The target is the ribosomal-processing cysteine protease Prp.

Target sequence: MTSAKLTSKRDEQGKITYALDIKEHADESHVCFAISTLVHTVSDMVERLESSIDINPGDVVISFTSHPDNVNEMIYARIIYTFACKMLTILEEGYPKNIKVIMP

Starting nanobody, numbered sequentially along the chain: QVQLVESGGGLVQAGGSLRLSCAASGSIPDVLRMGWYRQAPGKQRELVAAIGPLGGTKYADSVKGRFTISRDNAKNTVYLQMNSLKPGDTAVYYCNLGQIDNDLLEAYWGQGTQVTVSS

Predicted structure:
């Protein structure tokens, strides 16, 4: 069963750090494919941000940061993270035995 | 800030019914998931029922066929209809809401409502 941990936090300067922590691979090929596609898409999109990307089979950690002095960067990072959270929760809804989404 | 207001708990005899409600106060953009958890004395909090953004439901095995979760998206309210209650259902029931709020993913919890099922 795949676990997907979603975290976000704002620091004192207003920087926001988002993270996806995805462990174990699903026993269902549709779930594995959907997660792989999401993970590689997010990785490609956040590469231009302050980010850390560590993608291995069954072990994905992606984090990225937006800075409050750049409104476009804030909007960009927020949209990517919101999309990822929505996709993962919809995937969990369709495949509740194969993926678990963990919120803080 | 979101506050969750729970209602409908109480004392009921085995075989009876209760309906729990949980309404979120204030504006609730981007709700991702709503649900009910319960905690009996000396036990860990456990998922009872959850409802996803597309209306799909999940239940603990111990409550399947007896409990029904539903939501009213316009009111951001989740309901738990509890039928055929058993003494083993005695616990504090907590409403839970996951959403994107002020650029952050937040999980909000209610204060809990006591459900006591007497034999």
């Amino acid at each position: 069963m795949t676990s997907a941990k979603l975290t976000s936090k704002r620091d004192e300067q207003g920087k926001i750090t988002y993270a996806l922590d995805i462990k174990e691979h699903a026993d269902e090929s549709h779930v594995c494919f959907a997660i792989s596609t999401l993970v590689h898409t997010v990785s490609d999109m956040v590469e231009r941000l302050e980010s850390s990307i560590d993608i291995n089979p069954g072990d994905v950690v992606i984090s990225f940061t937006s800075h409050p002095d750049n409104v476009n960067e804030m909007i960009y990072a927020r949209i990517i993270y919101t999309f990822a959270c929505k996709m993962l929760t919809i995937l969990e809804e369709g495949y509740p035995k194969n993926i678990k989404v963990i919120m803080p | 800030q979101v506050q969750l207001v729970e209602s409908g708990g109480g004392l009921v005899q085995a075989g009876g019914s209760l309906r729990l409600s949980c309404a979120a106060s204030g504006s609730i953009p981007d709700v991702l998931r709503m649900g009910w958890y319960r905690q009996a004395p000396g036990k860990q909090r456990e998922l009872v029922a959850a409802i996803g953004p597309l209306g799909g439901t999940k239940y603990a095995d111990s409550v399947k066929g007896r409990f029904t979760i539903s939501r009213d998206n316009a009111k951001n309210t989740v309901y738990l209809q509890m039928n055929s209650l058993k003494p083993g259902d005695t616990a504090v029931y907590y409403c839970n809401l996951g959403q994107i709020d002020n650029d952050l993913l937040e999980a909000y919890w209610g204060q809990g409502t006591q459900v006591t099922v007497s034999s």

All structures and outcomes described here are computed rather than measured, and come from assessing the interface of each predicted complex.

Met34Glu, in CDR1 of the binder, outperforms the starting design in silico. Neither the methionine nor the glutamate makes a stable contact with the target. Nearby, binder Asp30 now packs against target Lys86, with which it already formed a salt bridge. The mutation may act indirectly by changing how CDR1 sits, although the contacts do not establish this. It is carried forward into the parent, meaning the best design so far, from which each new variant is made and against which it is compared.

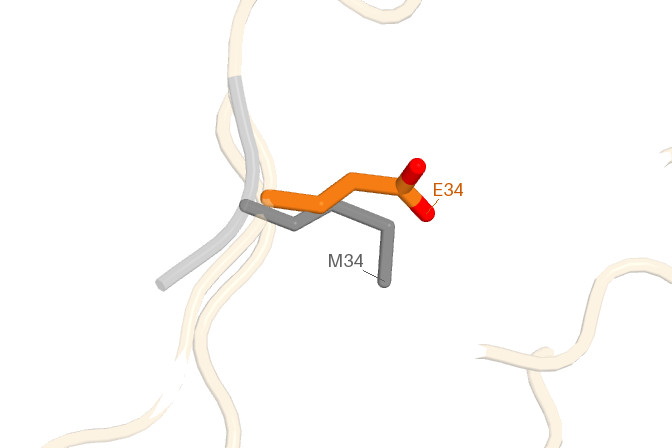
Close-up of Met34Glu, with the old side chain in gray and the new one in orange; target residues are blue in close-ups, but none is near enough to be drawn here. Dashes in these pictures mark polar contacts in a single prediction; the text follows the consensus of the predictions, so the two can differ.

Pro53Arg, in CDR2, underperforms the parent in silico by a large margin. The proline packs against Thr89 and Ile90 on a target helix, whereas the arginine variant cannot be placed on the target with confidence. Loss of this compact nonpolar contact may matter in this parent, but there is no reliable structure to show what the arginine does.

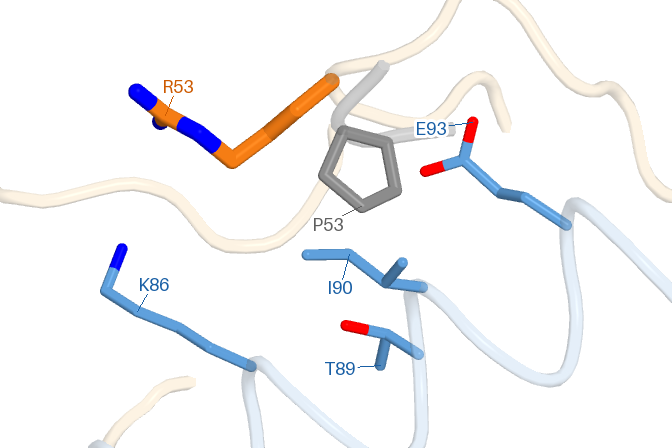
Close-up of Pro53Arg with target Lys86, Thr89, Ile90 and Glu93.

Pro53Asn also falls far short of the parent in silico. Asparagine is small, polar and uncharged, yet exchanging it for the proline beside target Thr89 and Ile90 again leaves the binding mode uncertain. The length and charge of arginine are therefore unlikely to be the whole explanation for the preceding result.

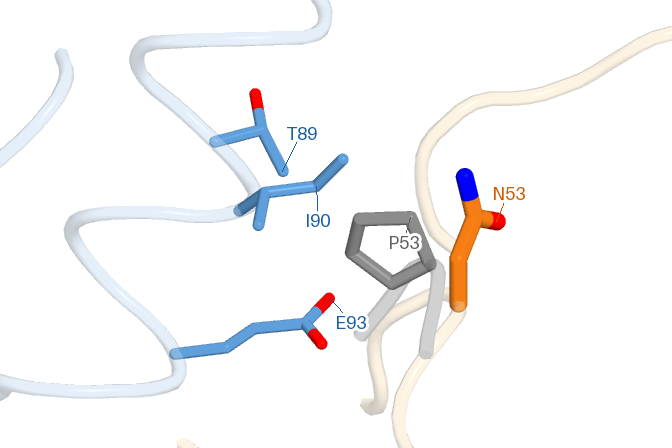
Close-up of Pro53Asn with target Thr89, Ile90 and Glu93.

With Pro53Tyr, the design greatly underperforms in silico. An aromatic ring could in principle take over the packing against target Thr89 and Ile90, but no dependable complex is predicted. Since chemically different replacements fare alike, this particular parent may rely on the proline, either for its fit or for its restraint on the CDR2 backbone. The parent still carries Met34Glu alone.

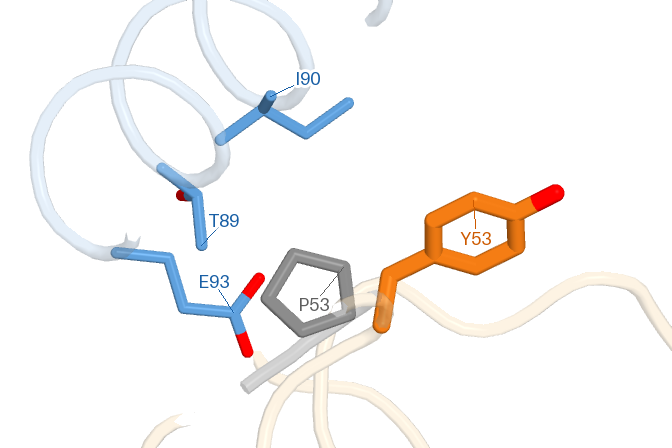
Close-up of Pro53Tyr with target Thr89, Ile90 and Glu93.

The CDR1 variant Ile28Leu outperforms the parent in silico. The mutation preserves size and hydrophobicity while moving the side-chain branch one carbon away from the backbone. Neither residue touches the target consistently, so the contacts do not explain the gain, although an effect on the loop's own packing is possible. The parent becomes Ile28Leu/Met34Glu.

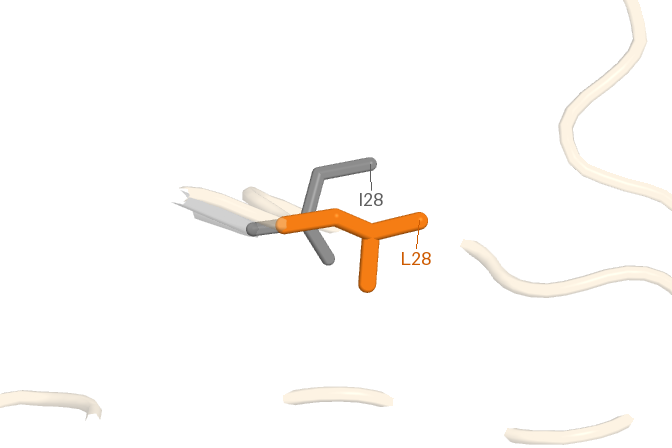
Close-up of Ile28Leu, with no target residue near enough to be drawn.

Gly52Ser, in CDR2, strongly underperforms in silico. The parent's glycine only grazes target Glu93, and with serine the prediction no longer settles on a trustworthy arrangement of the two proteins. Glycine fits tight spaces and adopts backbone angles that other residues disfavor. Even a small side chain might thus disturb the loop that follows, where the backbone of binder Leu54, Gly55 and Gly56 hydrogen-bonds to target Glu93. Gly52 is retained.

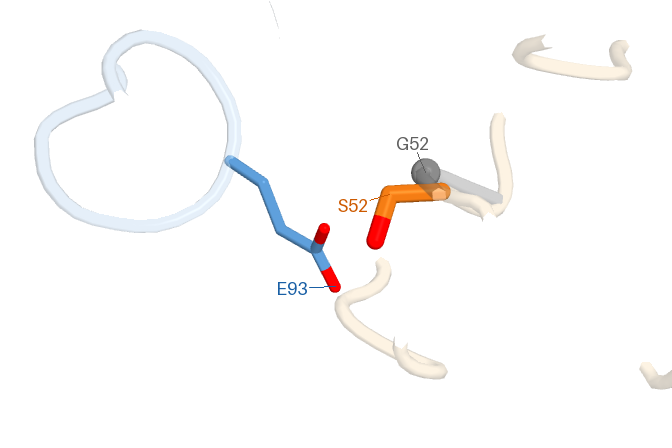
Close-up of Gly52Ser, superimposed on the parent's pose, with target Glu93.

Introducing Asp30Tyr into CDR1 gives a variant that underperforms the parent by a wide margin in silico. The aspartate both packs against target Lys86 and forms a salt bridge with it. The tyrosine lies against target Thr82 instead, and the backbone of binder Val31 gains a hydrogen bond to Lys86. These neutral contacts apparently do not make up for the lost charge pair, and the aspartate stays.

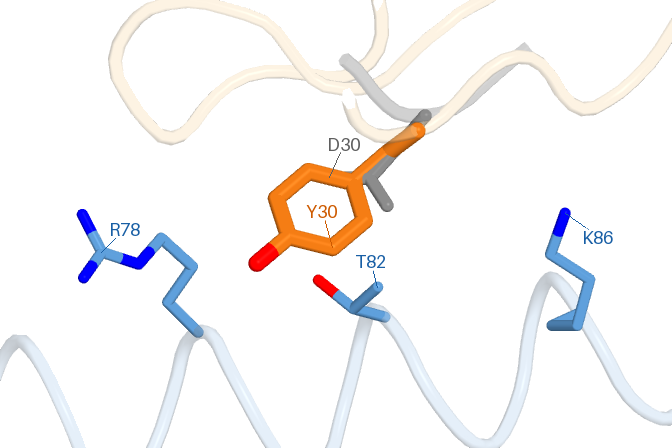
Close-up of Asp30Tyr with target Arg78, Thr82 and Lys86.

Asp103Tyr, in CDR3, performs on a par with the parent in silico. The aspartate forms a salt bridge with target Arg10, packs against target Ile16 and Arg78, and hydrogen-bonds through its backbone to target Tyr18. The tyrosine gives up the salt bridge, preserves the other contacts and also reaches target Met74. The added nonpolar packing plausibly offsets the lost charge pair, so the substitution that is costly at binder position 30 is tolerated here. With no clear gain, it is not carried forward.

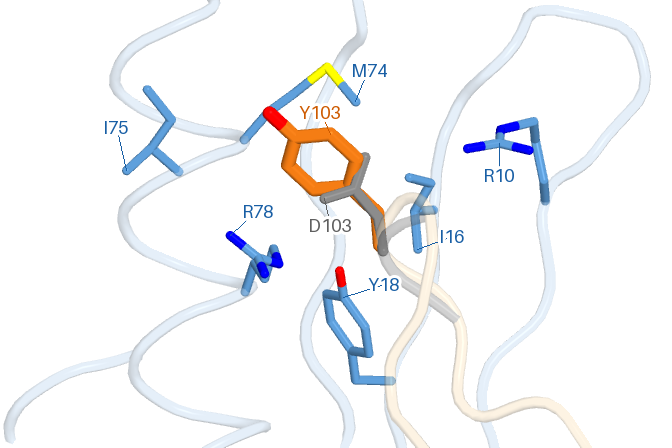
Close-up of Asp103Tyr with target Arg10, Ile16, Tyr18, Met74, Ile75 and Arg78.

The charge reversal Asp30Arg heavily underperforms in silico. In place of the aspartate's salt bridge and packing with target Lys86, the arginine makes only glancing contact with target Thr82 and Lys86. CDR3 is affected too: binder Asn102 loses its backbone hydrogen bond to target Arg10, and binder Asp103 no longer packs against target Arg78. A positive side chain probably suits this basic stretch of helix poorly, and the mutation is dropped.

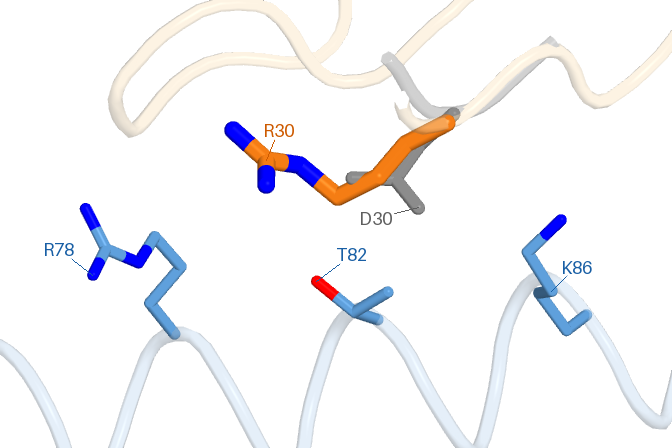
Close-up of Asp30Arg with target Arg78, Thr82 and Lys86.

Gly98Gln, in CDR3, outperforms the parent in silico. Whereas the glycine scarcely reaches target Met103, the glutamine packs against it and hydrogen-bonds to the backbone of target Pro104. Glutamine seems well matched to this end of the target chain, since its methylene groups can lie against methionine while its amide engages the main chain. Binder Pro53 meanwhile loses its packing against target Thr89 and Ile90, without cancelling the gain. The parent is now Ile28Leu/Met34Glu/Gly98Gln.

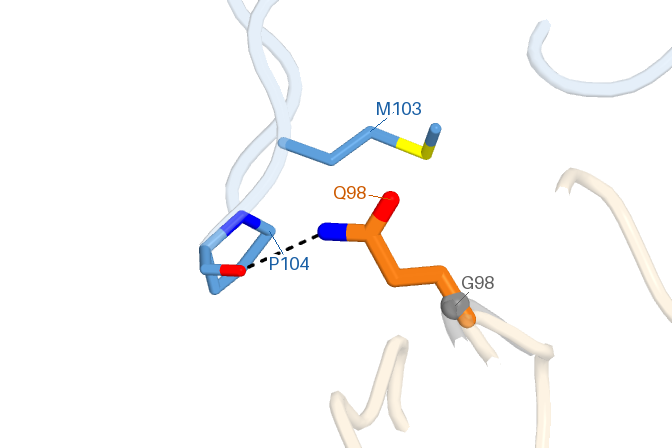
Close-up of Gly98Gln with target Met103 and Pro104.

Leu104Pro, also in the binder's CDR3, underperforms severely in silico. The leucine lies along Ser8, Lys9 and Arg10 of a target strand, while the proline variant yields no reliable docked structure. Proline has less reach, lacks a backbone amide hydrogen and restricts the main chain. It may therefore both remove the packing and distort a segment in which binder Asn102 and Leu105 make backbone hydrogen bonds to the same strand. The leucine is kept.

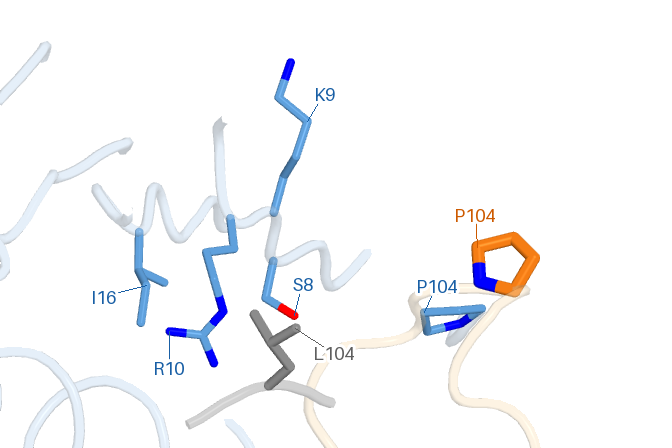
Close-up of Leu104Pro, superimposed on the parent's pose, with target Ser8, Lys9, Arg10, Ile16 and Pro104.

The CDR1 mutation Leu32Phe roughly matches the parent in silico. Both side chains pack against target Cys85, Lys86 and Met103, but the surrounding contacts shift. Binder Pro53 regains target Thr89 and Ile90, binder Ile100 exchanges packing with target Cys85 for Arg78, and binder Asp30 loses its packing against target Lys86. The site appears to accept a larger hydrophobic residue at the price of adjustments that leave no net benefit, so the parent is unchanged.

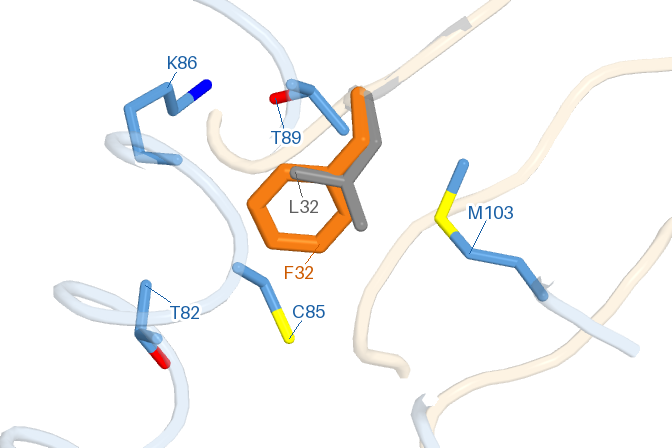
Close-up of Leu32Phe with target Thr82, Cys85, Lys86, Thr89 and Met103.

Asp103Ile underperforms in silico. In the current parent, the aspartate's salt bridge is with target Arg78. Isoleucine keeps the packing against target Ile16 and the backbone hydrogen bond to target Tyr18, but neither pairs with nor packs against Arg78. That arginine instead forms a salt bridge with binder Asp30 and hydrogen bonds to the backbone of binder Ile100 and Asn102, and Asn102 loses its bond to target Arg10. Unlike tyrosine, isoleucine gains no packing against target Met74, which may be why the loss of the charge goes uncompensated. Asp103 remains in the parent.

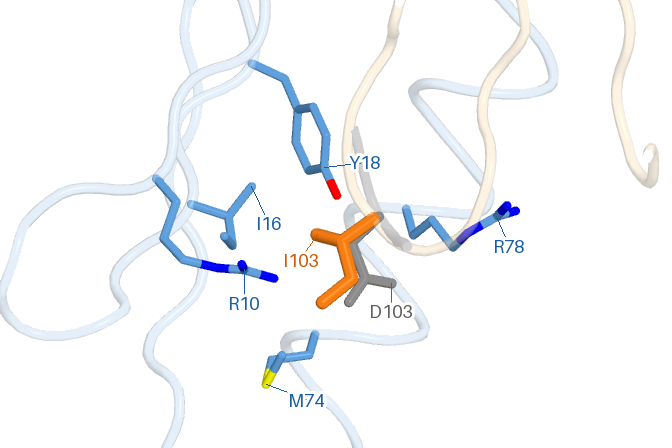
Close-up of Asp103Ile with target Arg10, Ile16, Tyr18, Met74 and Arg78.

In silico, the CDR3 variant Ile100Asn underperforms the parent. The isoleucine covers Tyr81, Thr82 and Cys85 on the target helix, of which the asparagine retains only Tyr81. In CDR1, binder Val31 gains a backbone hydrogen bond to target Lys86, while binder Asp30 stops packing against that lysine. A polar amide is probably a poor substitute for a branched hydrocarbon on this largely nonpolar patch, and the isoleucine is kept.

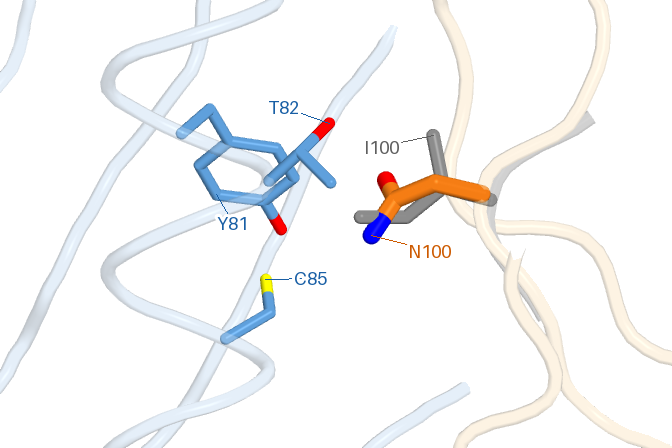
Close-up of Ile100Asn with target Tyr81, Thr82 and Cys85.

Arg33Ile, in CDR1, underperforms by a large margin in silico. The arginine forms a salt bridge with target Glu92, hydrogen-bonds to the backbone of target Val101 and packs against target Met103. The shorter, uncharged isoleucine merely brushes target Thr89, Glu92 and Met103. Binder Leu32 also loses its packing against Met103, and binder Gln98 its hydrogen bond to target Pro104, although binder Pro53 recovers packing with Thr89. This suggests that the arginine both anchors CDR1 and helps hold the end of the target chain against neighboring binder residues. The mutation is not adopted.

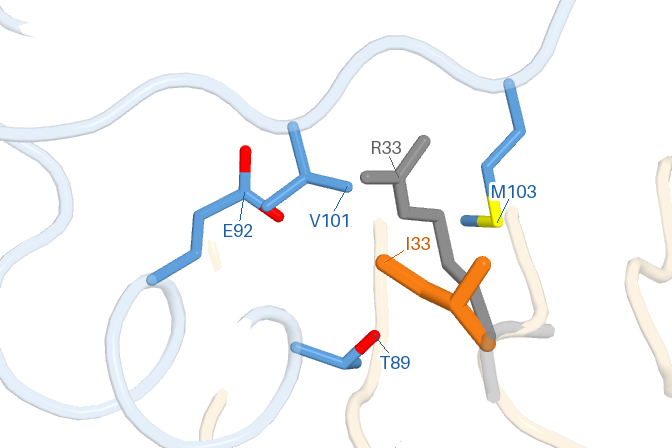
Close-up of Arg33Ile with target Thr89, Glu92, Val101 and Met103.

Asp30Arg, now made in the parent that carries Gly98Gln, underperforms in silico, though by less than before. The aspartate here packs against target Thr82 and Lys86 and pairs with the lysine's charge. The arginine keeps only the Thr82 packing and brings its positive charge close to target Arg78. Binder Val31 gains a backbone hydrogen bond to Lys86, and binder Pro53 packs against target Thr89 and Ile90, which may soften the loss. Every replacement tried at position 30 is consistent with a preference for negative charge, and Asp30 stays.

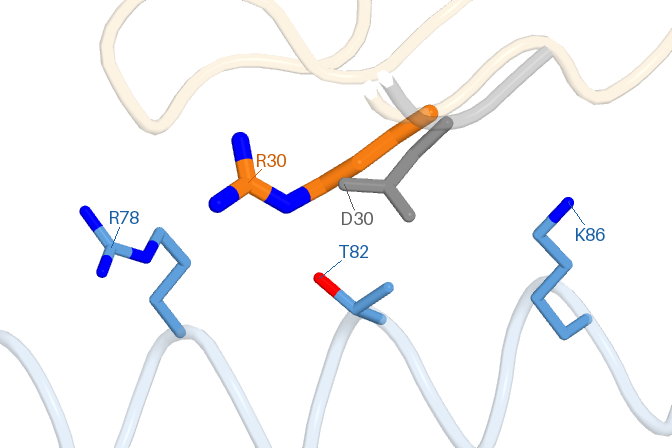
Close-up of Asp30Arg with target Arg78, Thr82 and Lys86.

Pro53Arg, made in the Ile28Leu/Met34Glu/Gly98Gln parent, outperforms it in silico and is carried forward. The proline in this parent only skims target Thr89, Ile90 and Glu93, while the arginine hydrogen-bonds through its backbone to Glu93. Replacing proline frees a backbone amide hydrogen that can be donated to a carboxylate. No salt bridge is seen, so the gain cannot simply be assigned to the arginine's charge. The same mutation fared far worse in an earlier parent, where the proline packed against the helix, and there may now be less to lose by removing it. Those parents differ by both Ile28Leu and Gly98Gln, so neither mutation alone can be credited with the reversal.

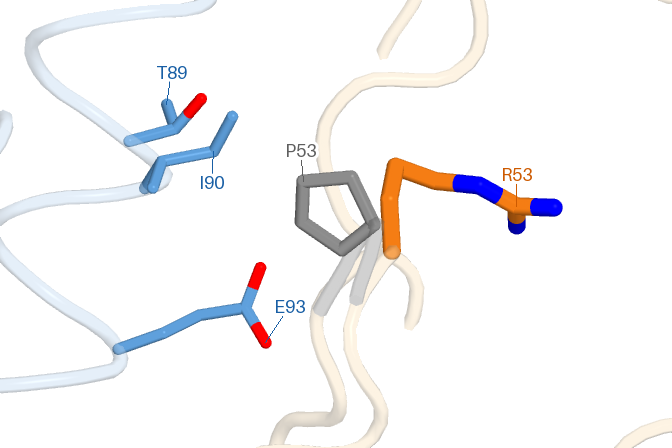
Close-up of Pro53Arg with target Thr89, Ile90 and Glu93.

The best design overall is Ile28Leu/Met34Glu/Pro53Arg/Gly98Gln. It far outperforms the starting nanobody in silico, and its interface is predicted with confidence.

Final sequence: QVQLVESGGGLVQAGGSLRLSCAASGSLPDVLREGWYRQAPGKQRELVAAIGRLGGTKYADSVKGRFTISRDNAKNTVYLQMNSLKPGDTAVYYCNLQQIDNDLLEAYWGQGTQVTVSS

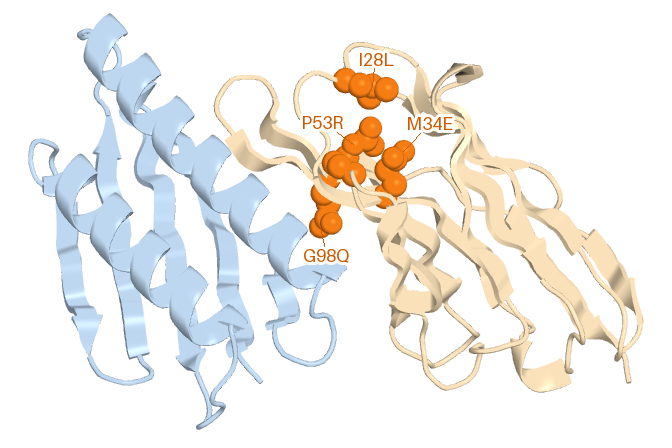
The whole final complex, with the target in pale blue, the binder in pale orange and the side chains that differ from the starting design as orange spheres.

Against Prp, the predictions favor a binder that combines matched charges with hydrophobic packing across the target helix, the strand around Ser8 and the end of the target chain. In CDR1, they favor an acidic residue at position 30 facing target Lys86, a hydrophobic leucine or phenylalanine at 32, and an arginine at 33 that reaches target Glu92, Val101 and Met103. Leucine at 28 and glutamate at 34 are also favored, although neither makes a stable target contact.

In CDR2, the modelled interface rests mainly on backbone hydrogen bonds from binder positions 53 to 56 to target Glu93, with binder Leu54 packing against target Ile90 and Glu93. Glycine is preferred to serine at 52. Arginine at 53 is favored only in the parent that has the other three mutations, so an outcome at this position should not be assumed to transfer between backgrounds.

In CDR3, the predictions favor glutamine at 98 against target Met103 and Pro104, and a hydrophobic residue at 100 against target Thr82 and Cys85. Leucine at 104 lies along the target strand, flanked by binder Asn102 and Leu105, which also contact that strand but were not varied. Position 103 accepts either an aspartate that pairs with a target arginine or a tyrosine that extends to target Met74. The changes to avoid, as predicted, are tyrosine or a positive charge at binder position 30, a short nonpolar residue at 33 or 103, a polar residue at 100, and substitutions likely to reshape the contacting loops, such as serine at 52 or proline at 104.